The target is a tetratricopeptide repeat protein from Desulfovibrio.

Target sequence: MSEPRTPCPGRCRTLRLVGSLCRGGMRLFDNDESVLAERMQRQALVLVAELGGMPVLEAKIRNNLGVILTCSGRLDEAEAELGRALELIRARIGDGNRVHQIVRMNLRTTLNRQLDRQMGPILAAAV

Starting nanobody, numbered sequentially along the chain: QVQLQESGGGLVQAGGSLRLSCAASGNTSDIRYMGWYRQAPGKEREFVAAITIYGVTAYADSVKGRFTISRDNAKNTVYLQMNSLKPEDTAVYYCASADLRYWGQGTQVTVSS

Modelled complex:
């Protein structure tokens, strides 16, 4: 009679830590602690990579990171993270869902800020 | 160094349609998003539409619902489908890269009443 198999408690603990980093980081972001919020999202990405094969969770973390980066004025970096999140969601669950819509809206916000940054030089050149 | 070439401009009656193309060539690794801008005689150049490599778009309010920007990533080409054209849309239309470093030569669109 074999001993009962222990469930994979290390994986469950790591998933709990990812969730804590994501929620805690966005709470810090809401309180203007953007540097720490970003670090927590990036740590969550590292942990998800170690778990392997979690594209929807990865996309949600990259979406959080993209929002933080957009508000910090790091628009090209934000576009890259939000674009990657969009690709992961589309590949896994398609584009007809609420998660895809949210990421797309956030990427549009980033694009609009990139365009606003451009309009300053255009207006100056036109004068 | 990137070269941008617009095509598809012309003369069209009000209410008509045109499709503009912007082909990019050269070192296109810097093209994260592409946009269309326009300049009417005696006016400042203004934003029309933009699209990212991920297919996310933005439009000026004056063209929203009438113009559609799209892209073919394999061809490095961006398109502007212009429907329900008005005389106010008359301008030289320019294609530009994300950082406004590279511009096409422009293509004239003339909408007659």

All structures and binding outcomes described here are computed predictions, not laboratory measurements.

The first step is L100Y, in the binder's CDR3, where Leu100 rests against the target's Gln118 and Ile122. Relative to the starting design, the mutation makes the predicted interaction neither stronger nor weaker, and it is not kept. Tyr100 retains those contacts, reaches the target's Pro121, and hydrogen-bonds to Gln118 and the Met119 backbone. The extra contacts do not translate into a gain.

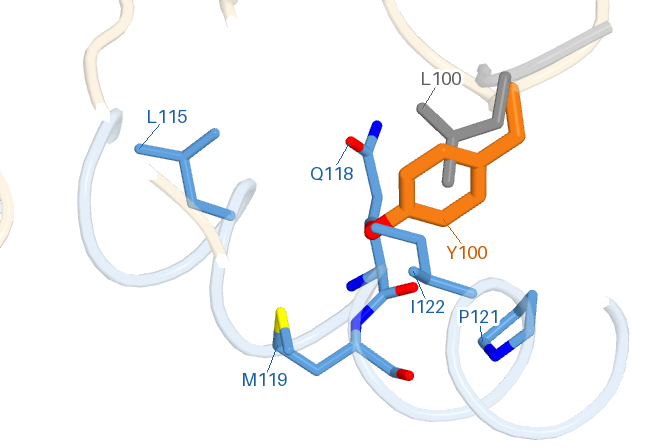
L100Y near target Gln118, Met119, Pro121 and Ile122, with the old side chain gray, the new one orange and target residues blue. These views use one predicted model apiece and draw its polar contacts as dashes; the discussion ignores those that don't recur across predictions.

R32D replaces the CDR1 arginine that lies against the target's Glu79 and forms a salt bridge with it. In summary, the prediction is a major setback. The model cannot place this variant with confidence. The likely cause is charge reversal, which sets one carboxylate against another where opposite charges had attracted.

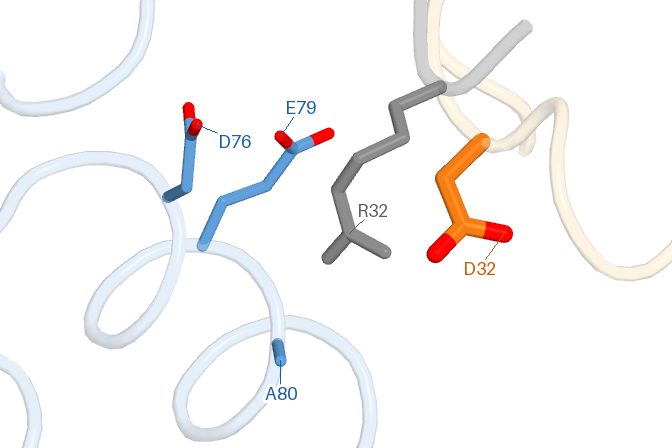
R32D with target Asp76, Glu79 and Ala80.

Next is Y33M, also in CDR1. The binder's Tyr33 contacts the target's Leu111, Gln114, Leu115 and Gln118, hydrogen-bonding to the last. The mutation is predicted to be binding-neutral, so tyrosine stays. Met33 touches only Leu111, which suggests that the ring and its hydrogen bond are dispensable when a flexible, nonpolar chain stands in.

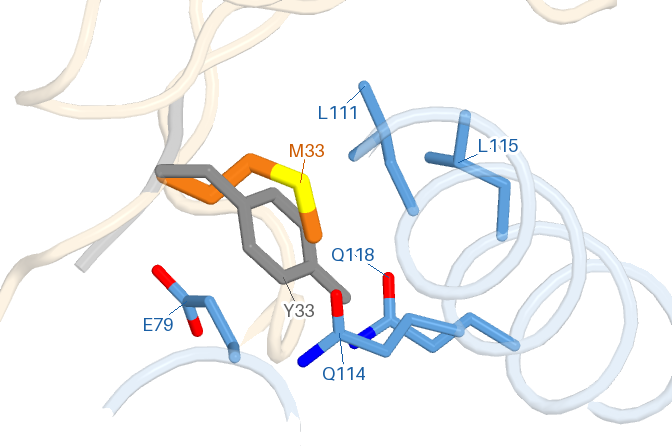
Y33M with target Leu111, Gln114, Leu115 and Gln118.

Y33H puts a smaller, more polar ring in place of the same tyrosine, beside the target's leucines and glutamines. This variant is expected to bind more weakly than the best design so far. Its position on the target is uncertain, but histidine may be a poor partner for the greasy Leu111 and Leu115.

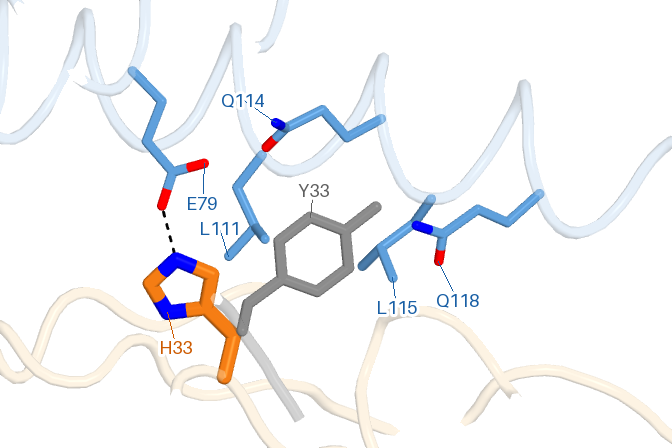
Y33H with target Leu111, Gln114, Leu115 and Gln118.

The following step combines Y54P/T57I/S97K. In CDR2, Tyr54 lies against the target's Gly83, Glu87 and Leu107, and the Thr57 backbone hydrogen-bonds to the target's Arg108. Ser97 in CDR3 has no lasting contact. The combination is predicted to be highly detrimental to binding, and no reliable complex emerges. Proline removes a broad ring and constrains the loop, a plausible cause that cannot be separated from the other mutations.

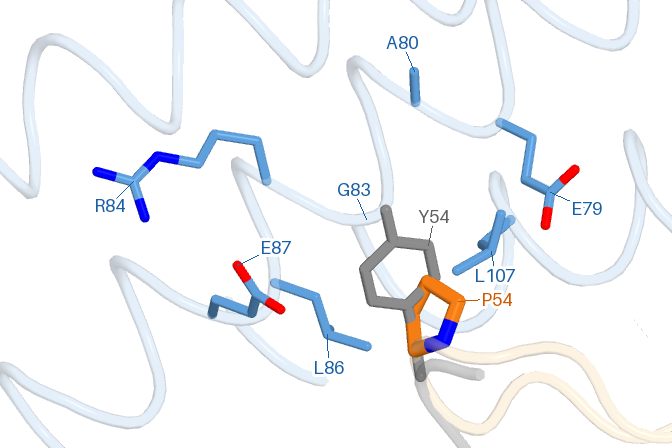
Y54P, from the variant laid onto the earlier design's pose, with target Gly83, Glu87 and Leu107.

A58K lengthens a small CDR2 residue that touches the target's Leu111. With this mutation, predicted binding gets worse. The model finds no dependable arrangement for the pair, perhaps because a long, charged side chain fits badly where a methyl group met a leucine.

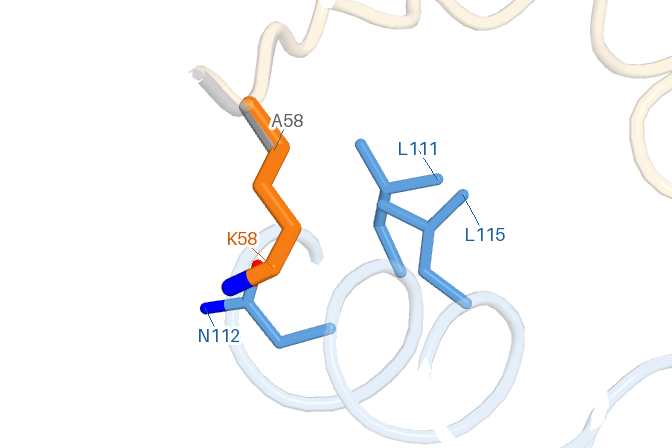
A58K, laid onto the earlier design's pose, with target Leu111, Asn112 and Leu115.

Y33F/A50I/T57G removes the hydroxyl from Tyr33, which hydrogen-bonds to target Gln118, enlarges CDR2's Ala50, which touches target Leu115, and strips the side chain from Thr57, whose backbone binds target Arg108. Relative to the best design so far, these mutations weaken the predicted interaction. The docking is uncertain. Isoleucine might crowd Leu115, but this step cannot single out a cause.

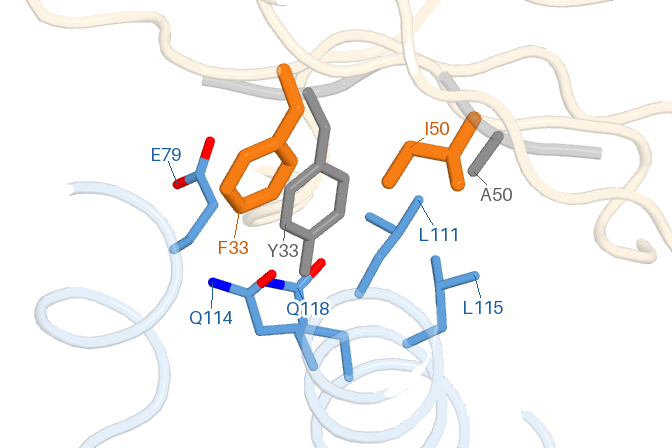
Y33F and A50I with target Leu111, Gln114, Leu115 and Gln118.

T57G is then tried alone, at the residue whose backbone bonds to the target's Arg108. The computed verdict is an improvement, and this becomes the best design so far. Gly57 makes the same hydrogen bond, so the contacts do not explain the gain; glycine may let CDR2 settle more comfortably. The previous loss therefore probably involves Y33F, A50I or both.

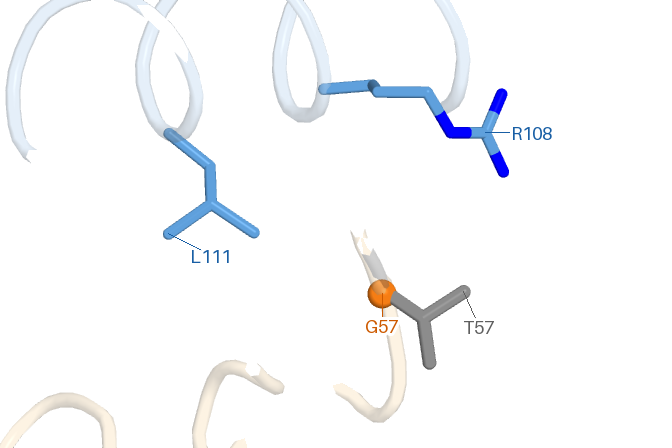
T57G with target Arg108 and Leu111.

R32Y/A58W/D99H alters all three loops. Arg32 forms the salt bridge to target Glu79, Ala58 touches target Leu111, and CDR3's Asp99 only grazes target Gln118. Together the mutations are a large predicted loss for binding, leaving no trustworthy structure. Both the missing positive charge and the bulk at position 58 are suspects, consistent with the earlier single mutations at those sites.

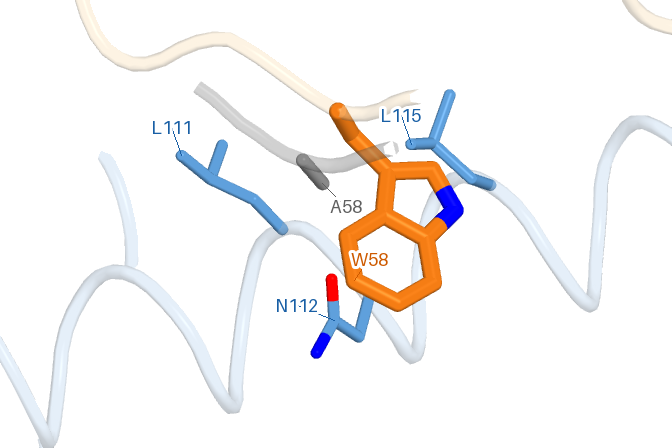
A58W with target Leu111, Asn112 and Leu115.

A50Q/T52S/Y54M stays within CDR2, where Ala50 meets the target's Leu115, Thr52 its Leu111, and Tyr54 its Gly83, Glu87 and Leu107. This variant is expected to bind far more weakly than the best design so far, and the model cannot settle on how it sits. A polar amide beside a leucine, a lost methyl group and a lost ring could each erode the nonpolar contact.

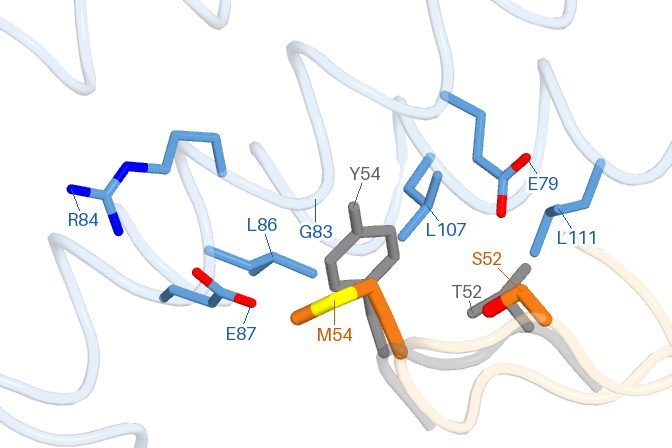
Y54M and T52S with target Gly83, Glu87, Leu107 and Leu111.

Y54W enlarges the binder's ring over the target's Gly83, Glu87 and Leu107. The mutation is predicted to be neutral for binding and is not adopted. Trp54 touches the same residues. Because Gly83 has no side chain, it probably leaves a flat patch of helix that either aromatic ring can cover.

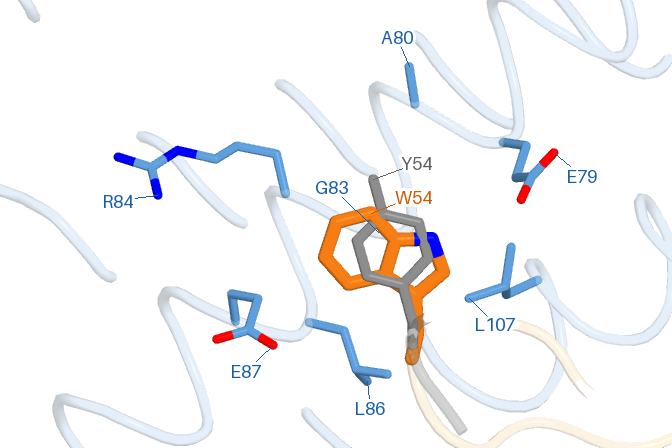
Y54W with target Gly83, Glu87 and Leu107.

The next step, D99G, removes the CDR3 aspartate that just brushes the target's Gln118. Here predicted binding gets better, and the mutation is carried forward with T57G. The Gly99 backbone now hydrogen-bonds to Gln118, as does the binder's framework residue Tyr37, while Arg32 gains packing against target Glu79. Shedding a charged side chain and freeing the backbone may let the loop approach the helix more closely.

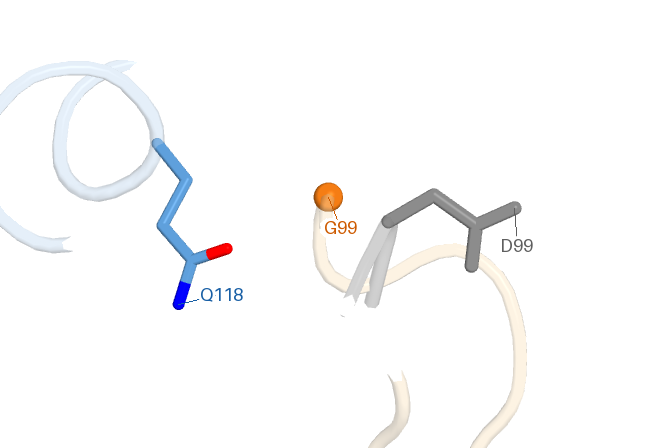
D99G with target Gln118.

Y54T trades the tyrosine facing target Gly83, Glu87 and Leu107 for a short, branched residue that still carries a hydroxyl. Compared with the best design so far, it makes the predicted interaction much weaker. No convincing binding mode is found. Since tryptophan is tolerated, the position seems to need a broad aromatic surface more than a hydroxyl.

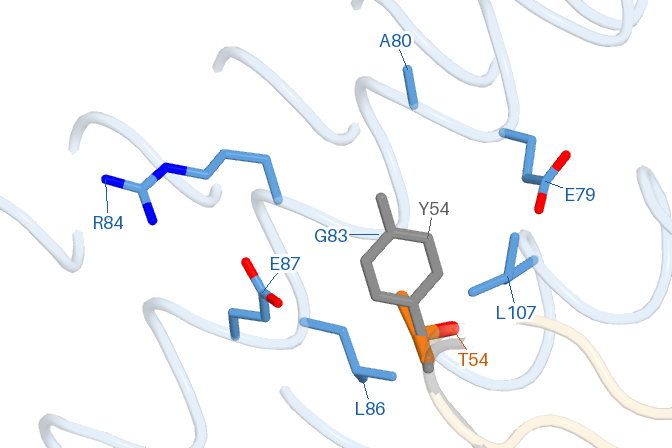
Y54T, laid onto the earlier design's pose, with target Gly83, Glu87 and Leu107.

Y33L returns to Tyr33, which now lies against target Leu111, Gln114 and Leu115 and hydrogen-bonds to Gln118. The modelled result is a setback. Leu33 keeps only Leu111. Elsewhere, the binder's Tyr54 picks up target Glu79, but Arg32 loses its packing on target Asp76 and Glu79, and Tyr37 loses its bond to Gln118. Methionine also kept only Leu111 without penalty, though in an earlier design, so side-chain shape or these wider shifts may be responsible.

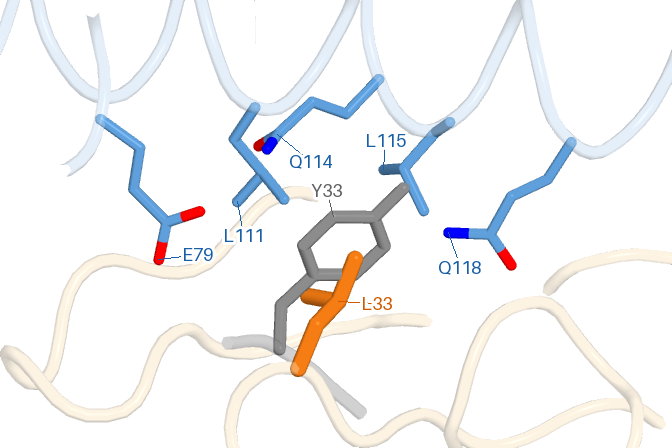
Y33L with target Leu111, Gln114, Leu115 and Gln118.

L100Y is tried again, now alongside both new glycines, with Leu100 still resting on target Gln118 and Ile122. This time it is a large predicted loss for binding. Tyr100 touches target Pro121 and Ile122 but leaves Gln118, and its earlier hydrogen bonds are absent. The binder's Tyr33 gains contact with Gln118, while Arg32 loses target Asp76. Neighboring Gly99 may have changed how the loop presents position 100, so a mutation that is harmless in one design can be costly in another.

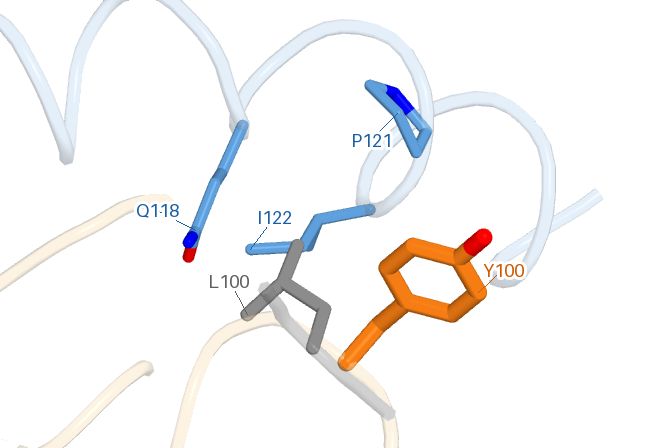
L100Y with target Gln118, Pro121 and Ile122.

R32F/Y33K/L100V changes Arg32, which contacts target Asp76 and forms the Glu79 salt bridge, Tyr33, which spans target Leu111 to Gln118, and Leu100, which meets target Gln118 and Ile122. The variant is expected to bind much more weakly than the best design so far, and its placement is unresolved. It removes the salt bridge, puts a charge beside leucines and shortens a nonpolar contact, any of which could contribute.

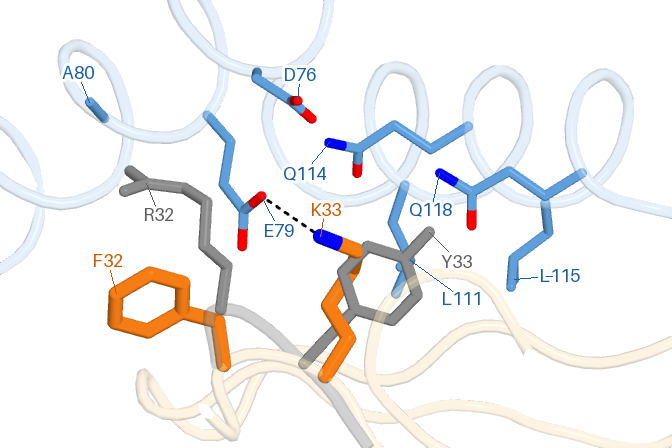
Y33K and R32F with target Asp76, Glu79, Leu111 and Leu115.

G55Y adds a ring to the CDR2 glycine whose backbone hydrogen-bonds to the target's Arg104. The mutation is computed to be neutral for binding, and glycine is retained. The backbone bond survives, and the binder's Tyr37 gains contact with target Met119. The new ring finds no partner and probably points toward solvent.

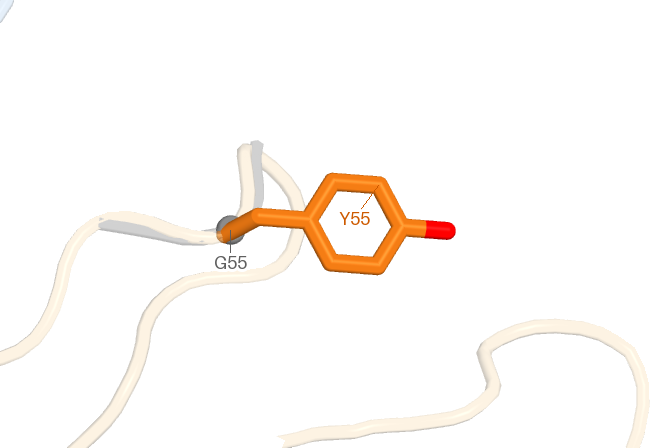
G55Y, with no target residue close enough to be drawn.

Y33I/M34I/T52N changes Tyr33, with its contacts to target Leu111, Gln114, Leu115 and Gln118, its CDR1 neighbor Met34, which has no consistent target contact, and Thr52, which touches target Leu111. With this combination, predicted binding improves, and all three mutations are kept. Ile33 rests against Leu111 and Gln114, Ile34 stays out of the interface, and Asn52 only skims target Leu107 and Leu111. The binder's Tyr54 shifts from target Glu87 to Glu79, Arg32 loses target Asp76, and Tyr37 loses its bond to Gln118. These contacts do not account for the gain. The loops may be better shaped for the site, but no single mutation can be credited.

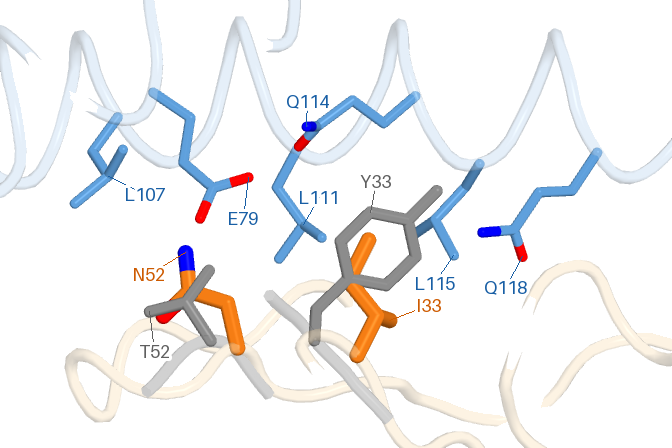
Y33I and T52N with target Leu107, Leu111, Gln114 and Leu115.

The best design overall carries Y33I/M34I/T52N/T57G/D99G. It has a confidently modelled interface and is predicted to bind far better than the starting nanobody.

Final sequence: QVQLQESGGGLVQAGGSLRLSCAASGNTSDIRIIGWYRQAPGKEREFVAAINIYGVGAYADSVKGRFTISRDNAKNTVYLQMNSLKPEDTAVYYCASAGLRYWGQGTQVTVSS

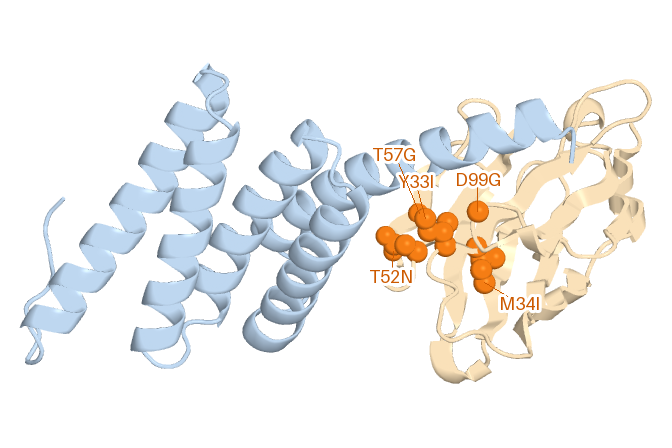
The whole final complex, with the target pale blue, the binder pale orange and side chains that differ from the start as orange spheres.

On this helical site, the predictions favor a binder that covers the target's Leu107, Leu111, Leu115, Met119 and Ile122 with mostly nonpolar side chains. Binder residues Ile33, Tyr37, Phe47, Ala50, Val56, Ala58 and Leu100 supply that surface. They also favor arginine at binder position 32, paired with target Glu79, and an aromatic ring at 54, either tyrosine or tryptophan, over target Gly83 and Leu107. Binder position 55 holds target Arg104 through its backbone and needs no side chain. Glycine at 57 and glycine at 99 are the only changes that improve predicted binding on their own.

The predictions argue against removing the positive charge at binder position 32, shrinking the ring at 54, placing lysine at 58, or pairing Tyr100 with the two glycines. Alanine remains the safer choice at 50 and 58, although larger residues at 50 appear only in combinations. Position 33 is selective beyond simple hydrophobicity: tyrosine, methionine and, alongside Ile34 and Asn52, isoleucine are accepted, while histidine and leucine are disfavored. Extra contacts alone are a poor guide to predicted binding, and each mutation needs to be judged in the design that will carry it.